# Reshaping a minibinder against an archaeal DUF2283 protein

The target is a DUF2283 domain-containing protein, or possibly one domain of it, from an unclassified Candidatus Micrarchaeota archaeon. Its site spans several strands and the adjoining loops. The binder is a helical protein of 86 residues.

Target sequence: MNRMQYDEDSDSLYVTISAKPAYLTAEISPRIGVDVTAEGRPVGVEILEASKVVSDLLQRKVERSEVKRLLCRINEDDAIYLNFTLGSEHAALALPKAYKSPIL

Starting binder: SREEALERLAEILEERHEIRARDDPDEEEWEDLLDEMQEILDENFPDHEDLIEKFEKVAKFAKKPPGGLFAIRKIIRKLEEKVEKQ

Modelled complex:
Amino acid sequence: MNRMQYDEDSDSLYVTISAKPAYLTAEISPRIGVDVTAEGRPVGVEILEASKVVSDLLQRKVERSEVKRLLCRINEDDAIYLNFTLGSEHAALALPKAYKSPIL
Amino acid sequence: SREEALERLAEILEERHEIRARDDPDEEEWEDLLDEMQEILDENFPDHEDLIEKFEKVAKFAKKPPGGLFAIRKIIRKLEEKVEKQ
Repeated sequence: MNRMQYDEDSDSLYVTISAKPAYLTAEISPRIGVDVTAEGRPVGVEILEASKVVSDLLQRKVERSEVKRLLCRINEDDAIYLNFTLGSEHAALALPKAYKSPIL
Repeated sequence: SREEALERLAEILEERHEIRARDDPDEEEWEDLLDEMQEILDENFPDHEDLIEKFEKVAKFAKKPPGGLFAIRKIIRKLEEKVEKQ
């Protein structure tokens, strides 16, 4: 199963963390929403305007055609890390491991 | 009314969470709800062409779970803001 789904037309990126069903979505920034279980555990991340988010992470302009080649590896430590790789470039997005009262 | 339209859009987003929580969710039901959202937007907010076009692109993405709900929520929120400022 591919963990990443990217749609070039909408510039929307989804990264699946687990197969558990999402209860709702917590907004952690204007472009980043985290799908969580009823217990507040992340199951997926939706990234809007993904080319702009990746451009900010890599500190250079990244086109949508480059985002199609983006790879993501997930590891859990003190946070959940989405580790993005684009060729030889690397960047990470850190998410809390649990969300309390994500409805609000 | 536009207020009733916005209320129905919010109800549809809530229904998607319920659909996803089922053991064997019926994605055709979600596709039908997405089509209803498009009709509501076309009928009640024709003066917001940019948001309607953005919804069309996002709806195509949303038909292939699991993504798209956050994007739709942001579009509806922006529409609410524009309506309140008119």

All structures and binding changes here are computed, not measured. Each variant is built on, and compared with, the template, meaning the best design so far.

## K to E at position 64, G to Q at 68, F to M at 70, A to V at 71

These replacements greatly reduce predicted binding. In the template, binder G68, F70 and A71, around the start of helix 4, hydrogen-bond through their backbones to target E46. The F70 ring also lies against target T25, E27, R31, I32, G33, E46 and L48, while binder K64 grazes target Q5. The variant cannot be placed reliably, so the cause is unresolved.

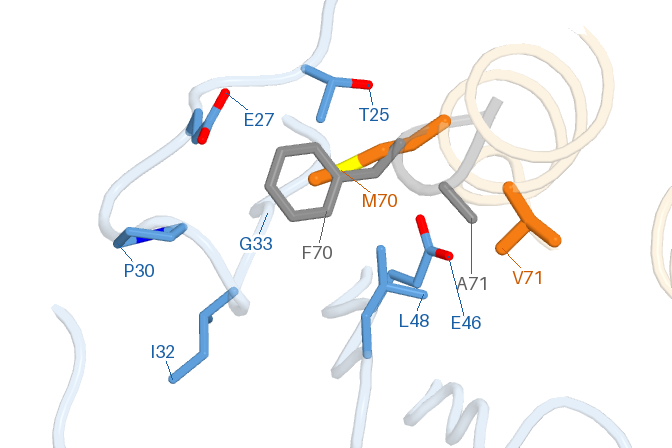
F to M at 70 and A to V at 71 near target I32, E46 and L48, with old side chains gray, new ones orange and target residues blue. The close-ups each come from a single predicted structure, whose polar contacts are dashed; the text goes by what most predictions agree on, which may be fewer bonds.

## F to M at position 61, P to E at 66, F to Y at 70, R to M at 73

After these replacements, the binder is predicted to bind far more loosely. Binder Y70 adds hydrogen bonds to target E27 and the backbones of S29 and P30. However, binder M61 in helix 3 keeps target S12 but loses D7, and M73 in helix 4 touches target T25 without arginine's hydrogen bond. Binder E66 still meets target Y14. The added bonds apparently cannot offset the combined cost.

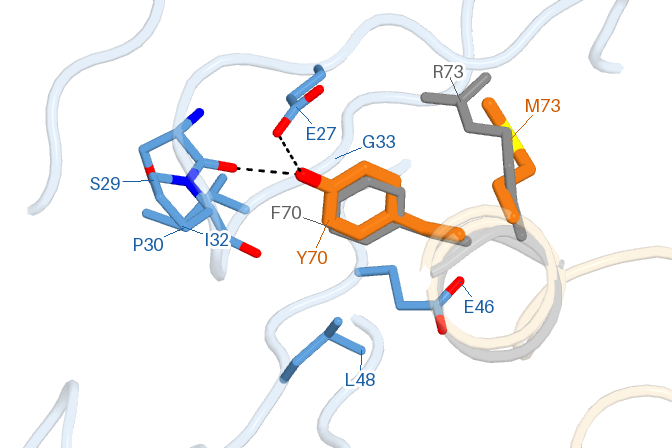
F to Y at 70 and R to M at 73 near target E27, S29 and P30.

## P to I at position 25, L to M at 41, P to F at 65, P to G at 66

There is reason to expect much weaker binding here. In the loop before helix 4, binder F65 trades a backbone hydrogen bond to target Q5 for packing, and G66 loses proline's contact with target Y14. Removing both prolines may also loosen the loop. Binder positions 25 and 41 make no lasting target contact before or after.

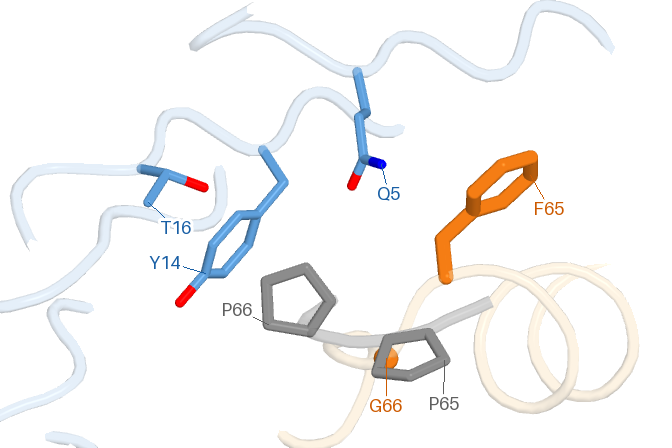
P to G at 66 and P to F at 65 near target Q5, Y14 and T16.

## F to T at position 70

Versus the template, this variant is predicted to be the weaker binder. Threonine keeps the backbone bond to target E46 and still touches G33 and L48, but no longer reaches T25, E27, R31 or I32. Binder R73 also loses its bond to target T25. A small polar side chain seems unable to cover the surface that phenylalanine does.

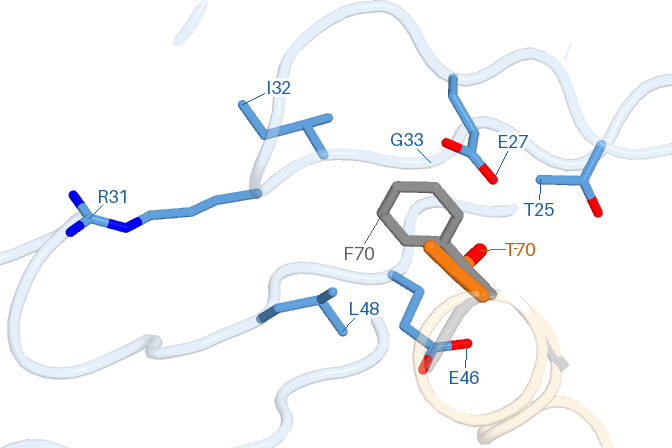
F to T at 70 near target T25, I32, G33 and E46.

## D to E at position 23

This replacement does essentially nothing to predicted binding. The binder loop residue keeps its charge, and neither form engages the target consistently. The template stays.

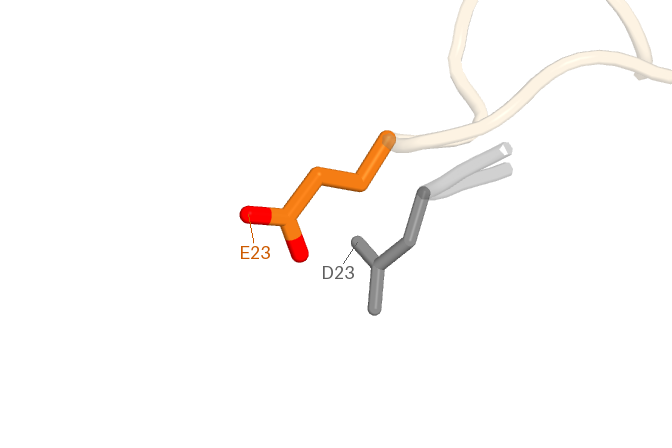
D to E at 23, with no target residue close enough to draw.

## D to E at position 23, E to D at 31, P to T at 65, L to Q at 69

With these replacements, the binder is predicted to bind more tightly, and all are carried forward. Binder L69 only brushes target E46, whereas Q69 hydrogen-bonds to it through the backbone. Binder T65 rests against target Q5 in place of the earlier backbone bond, and binder K57 gains contact with target D9. Binder positions 23 and 31 remain out of steady contact.

Backbone NH groups at the start of a helix lack partners within it, so they suit a carboxylate such as E46. The added bond may help, but no variant isolates it.

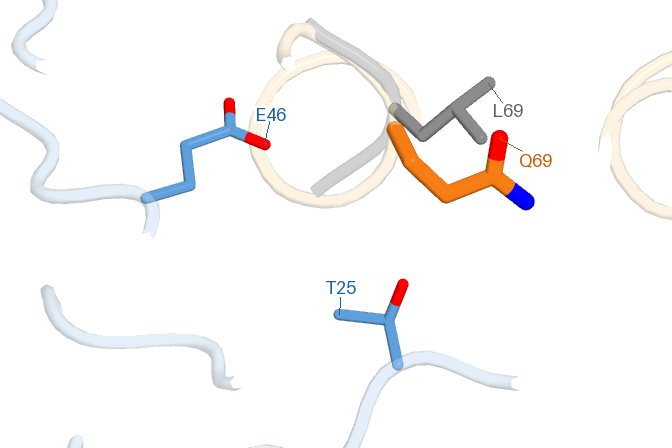
L to Q at 69 near target T25 and E46.

## R to W at position 20, K to Q at 57, F to M at 61, F to R at 70

Binding is expected to be much weaker. In the template, binder R20 in helix 1 forms a salt bridge with target D35, K57 meets target D9 and S10, and F61 covers target D7, S12, L13 and Y14. The variant has no dependable pose. Removing the salt bridge and both phenylalanine rings together plausibly costs too much.

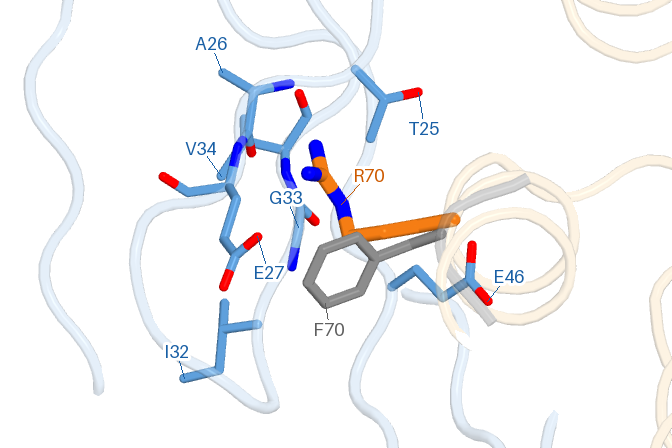
F to R at 70, laid onto the template's pose, near target T25, E27, I32 and E46.

## H to I at position 17, P to W at 66, G to N at 68, F to V at 70

Against the template, this is modelled as a far weaker binder. Binder H17 in helix 1 normally touches target Y23 and L24, and P66 touches target Y14. No convincing complex emerges to show the new contacts. Valine may be too short at 70, as threonine appears to be, but the other replacements could contribute.

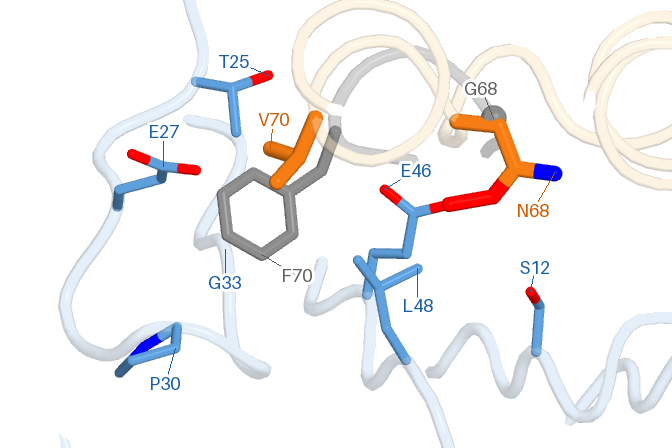
F to V at 70 and G to N at 68 near target T25, G33 and E46.

## P to H at position 66

This replacement reduces predicted binding. Histidine still lies against target Y14. Elsewhere, binder R20 gains target A22 while binder H17 loses target Y23. These shifts do not clearly explain the result, though proline's rigidity may help shape the loop.

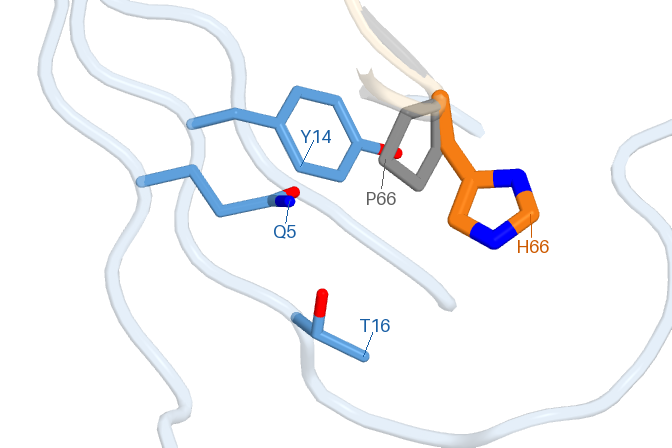
P to H at 66 near target Q5, Y14 and T16.

## G to M at position 67, G to K at 68, A to R at 71, K to I at 74

After these replacements, the binder is expected to bind much more loosely, and its placement is uncertain. Template K74, in helix 4, forms a salt bridge with target E27, hydrogen-bonds to the P30 backbone and touches L48. Isoleucine can supply neither polar interaction. The large side chains at 67, 68 and 71 may also crowd the approach to target E46.

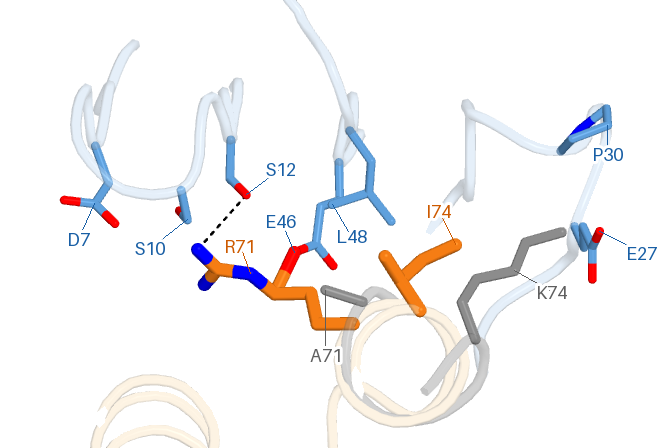
K to I at 74 and A to R at 71 near target E27, P30 and E46.

## F to I at position 61, F to L at 70, A to F at 71, R to Q at 73

There is reason to expect far weaker binding, with no reliable pose to inspect. Both contacting phenylalanines become smaller aliphatic residues, and binder R73, which bonds to target T25, is shortened. A new ring at 71 might obstruct the backbone's access to target E46.

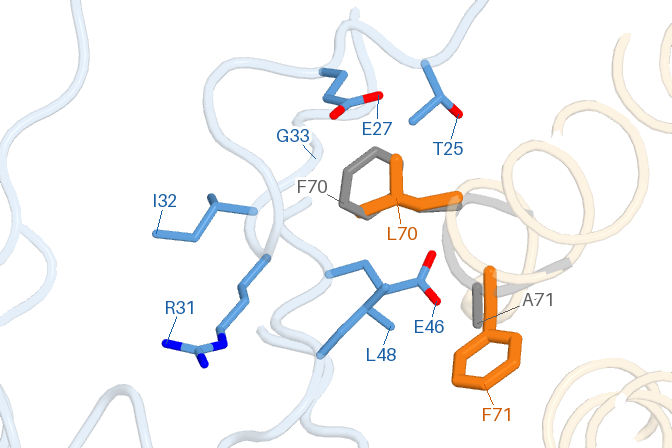
F to L at 70 and A to F at 71 near target I32, E46 and L48.

## K to D at position 57, V to L at 58, G to E at 68, F to Y at 70

This variant is predicted to be much the weaker binder, and no trustworthy complex is found. Binder D57 would put negative charge near target D9, and E68 would do so near target E46, so repulsion is a reasonable guess. The roles of Y70 and of position 58, where valine skims target S10, are unclear.

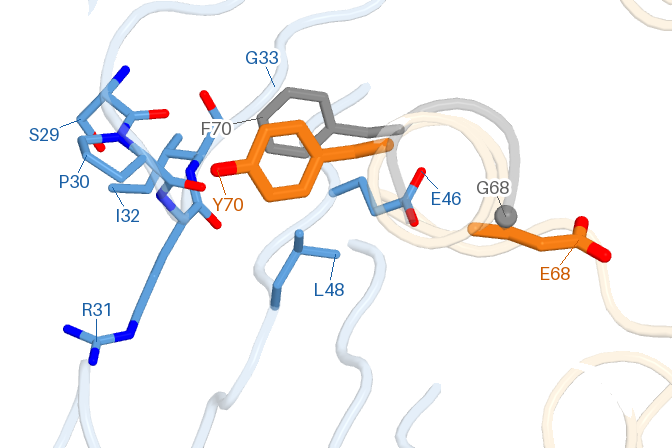
F to Y at 70 and G to E at 68, laid onto the template's pose, near target P30, E46 and L48.

## E to R at position 56

This charge reversal leaves predicted binding about the same. Neither side chain at this helix 3 position holds a target contact. Binder R20 gains target A22 and binder R73 loses its packing against target T25, with no evident net effect. The template stays.

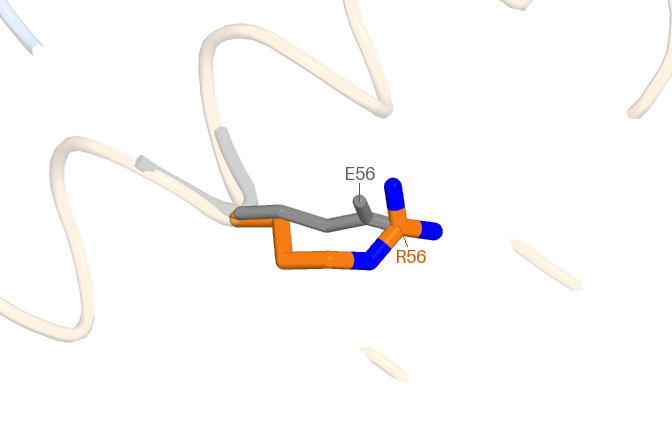
E to R at 56, with no target residue close enough to draw.

## H to Y at position 17

After this replacement, the binder is predicted to bind more tightly, and Y17 joins the template. Tyrosine keeps histidine's contacts with target Y23 and L24, extends to A22, and hydrogen-bonds to both the backbone and side chain of T25. Its longer reach and hydroxyl seem well matched to this strand.

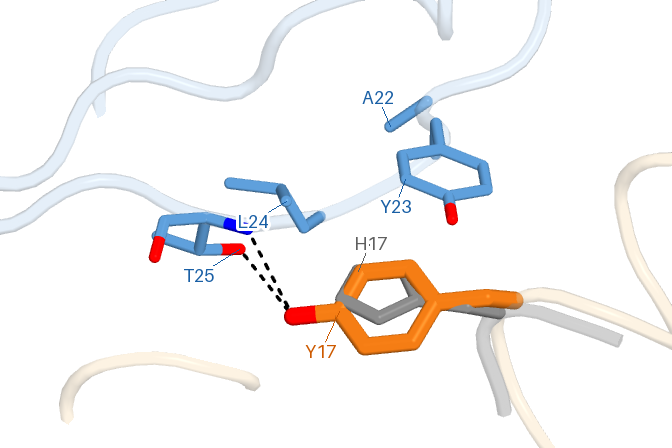
H to Y at 17 near target A22, Y23, L24 and T25.

## G to K at position 67

Binding is expected to become much weaker. Glycine only skims target Y14 and E46. Lysine presses against Y14, but binder F61 loses target L13 and Y14, and binder Y17 loses target A22. The side chain may nudge the binder out of position, or the loop may need a backbone shape that favors glycine.

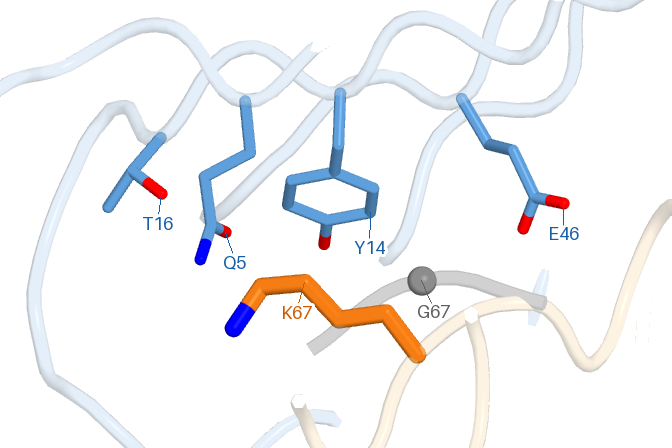
G to K at 67 near target Q5, Y14 and E46.

## F to E at position 70, A to G at 71, R to H at 73, K to M at 74

Versus the template, this is computed to be a far weaker binder, with no well-defined pose. Glutamate at 70 would sit near acidic target E27 and E46, while M74 cannot keep the salt bridge to E27. Glycine may destabilize helix 4, and H73 may fall short of target T25. These effects cannot be separated.

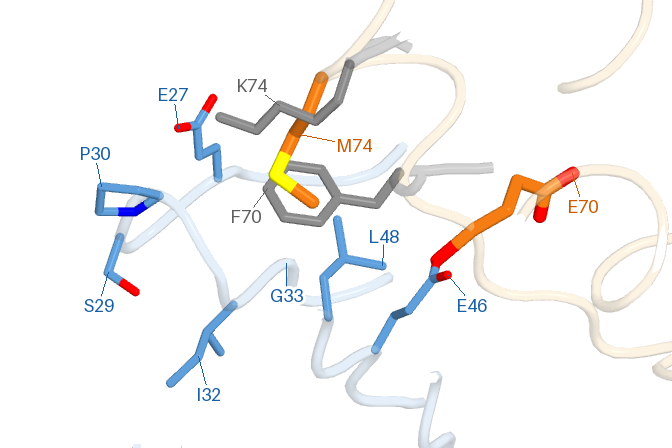
F to E at 70 and K to M at 74 near target E27, P30 and E46.

## The final design

The best design carries H to Y at position 17, D to E at 23, E to D at 31, P to T at 65 and L to Q at 69. Its interface is modelled confidently, and it is predicted to bind far better than the start.

Final binder: SREEALERLAEILEERYEIRAREDPDEEEWDDLLDEMQEILDENFPDHEDLIEKFEKVAKFAKKTPGGQFAIRKIIRKLEEKVEKQ

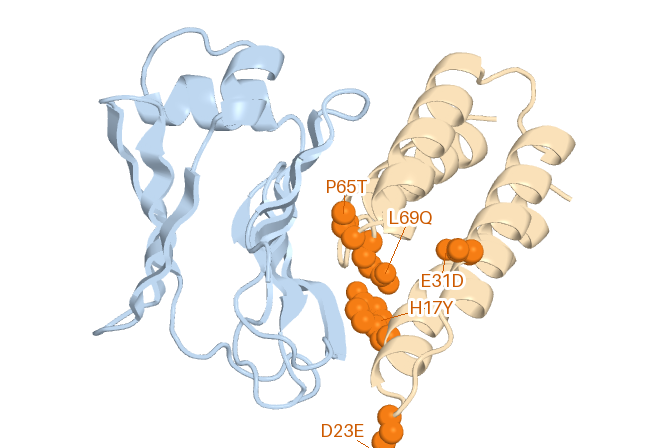
The final complex, with the target pale blue, the binder pale orange and side chains that differ from the start as orange spheres.

## What this target wants

The predictions favor a binder that presents the backbone of positions 68 to 71 to target E46, with phenylalanine at 70 covering the surface around target I32, G33 and L48. They favor tyrosine at 17 for packing and hydrogen bonding along target A22 to T25, and a loop with proline at 66 and glycine at 67 beside target Y14.

Other preferences rest on combined replacements and are less certain. These are phenylalanine at 61 against target S12 to Y14, threonine at 65 by target Q5, glutamine at 69, and small residues at 68 and 71. Long basic side chains appear to suit 57, 73 and 74, facing target D9, T25 and E27 respectively.

The predictions argue against shrinking F70, replacing P66 or adding bulk at 67, and more tentatively against acidic residues near the target's carboxylates. Replacements away from the interface, at 23 and 56, make little predicted difference on their own.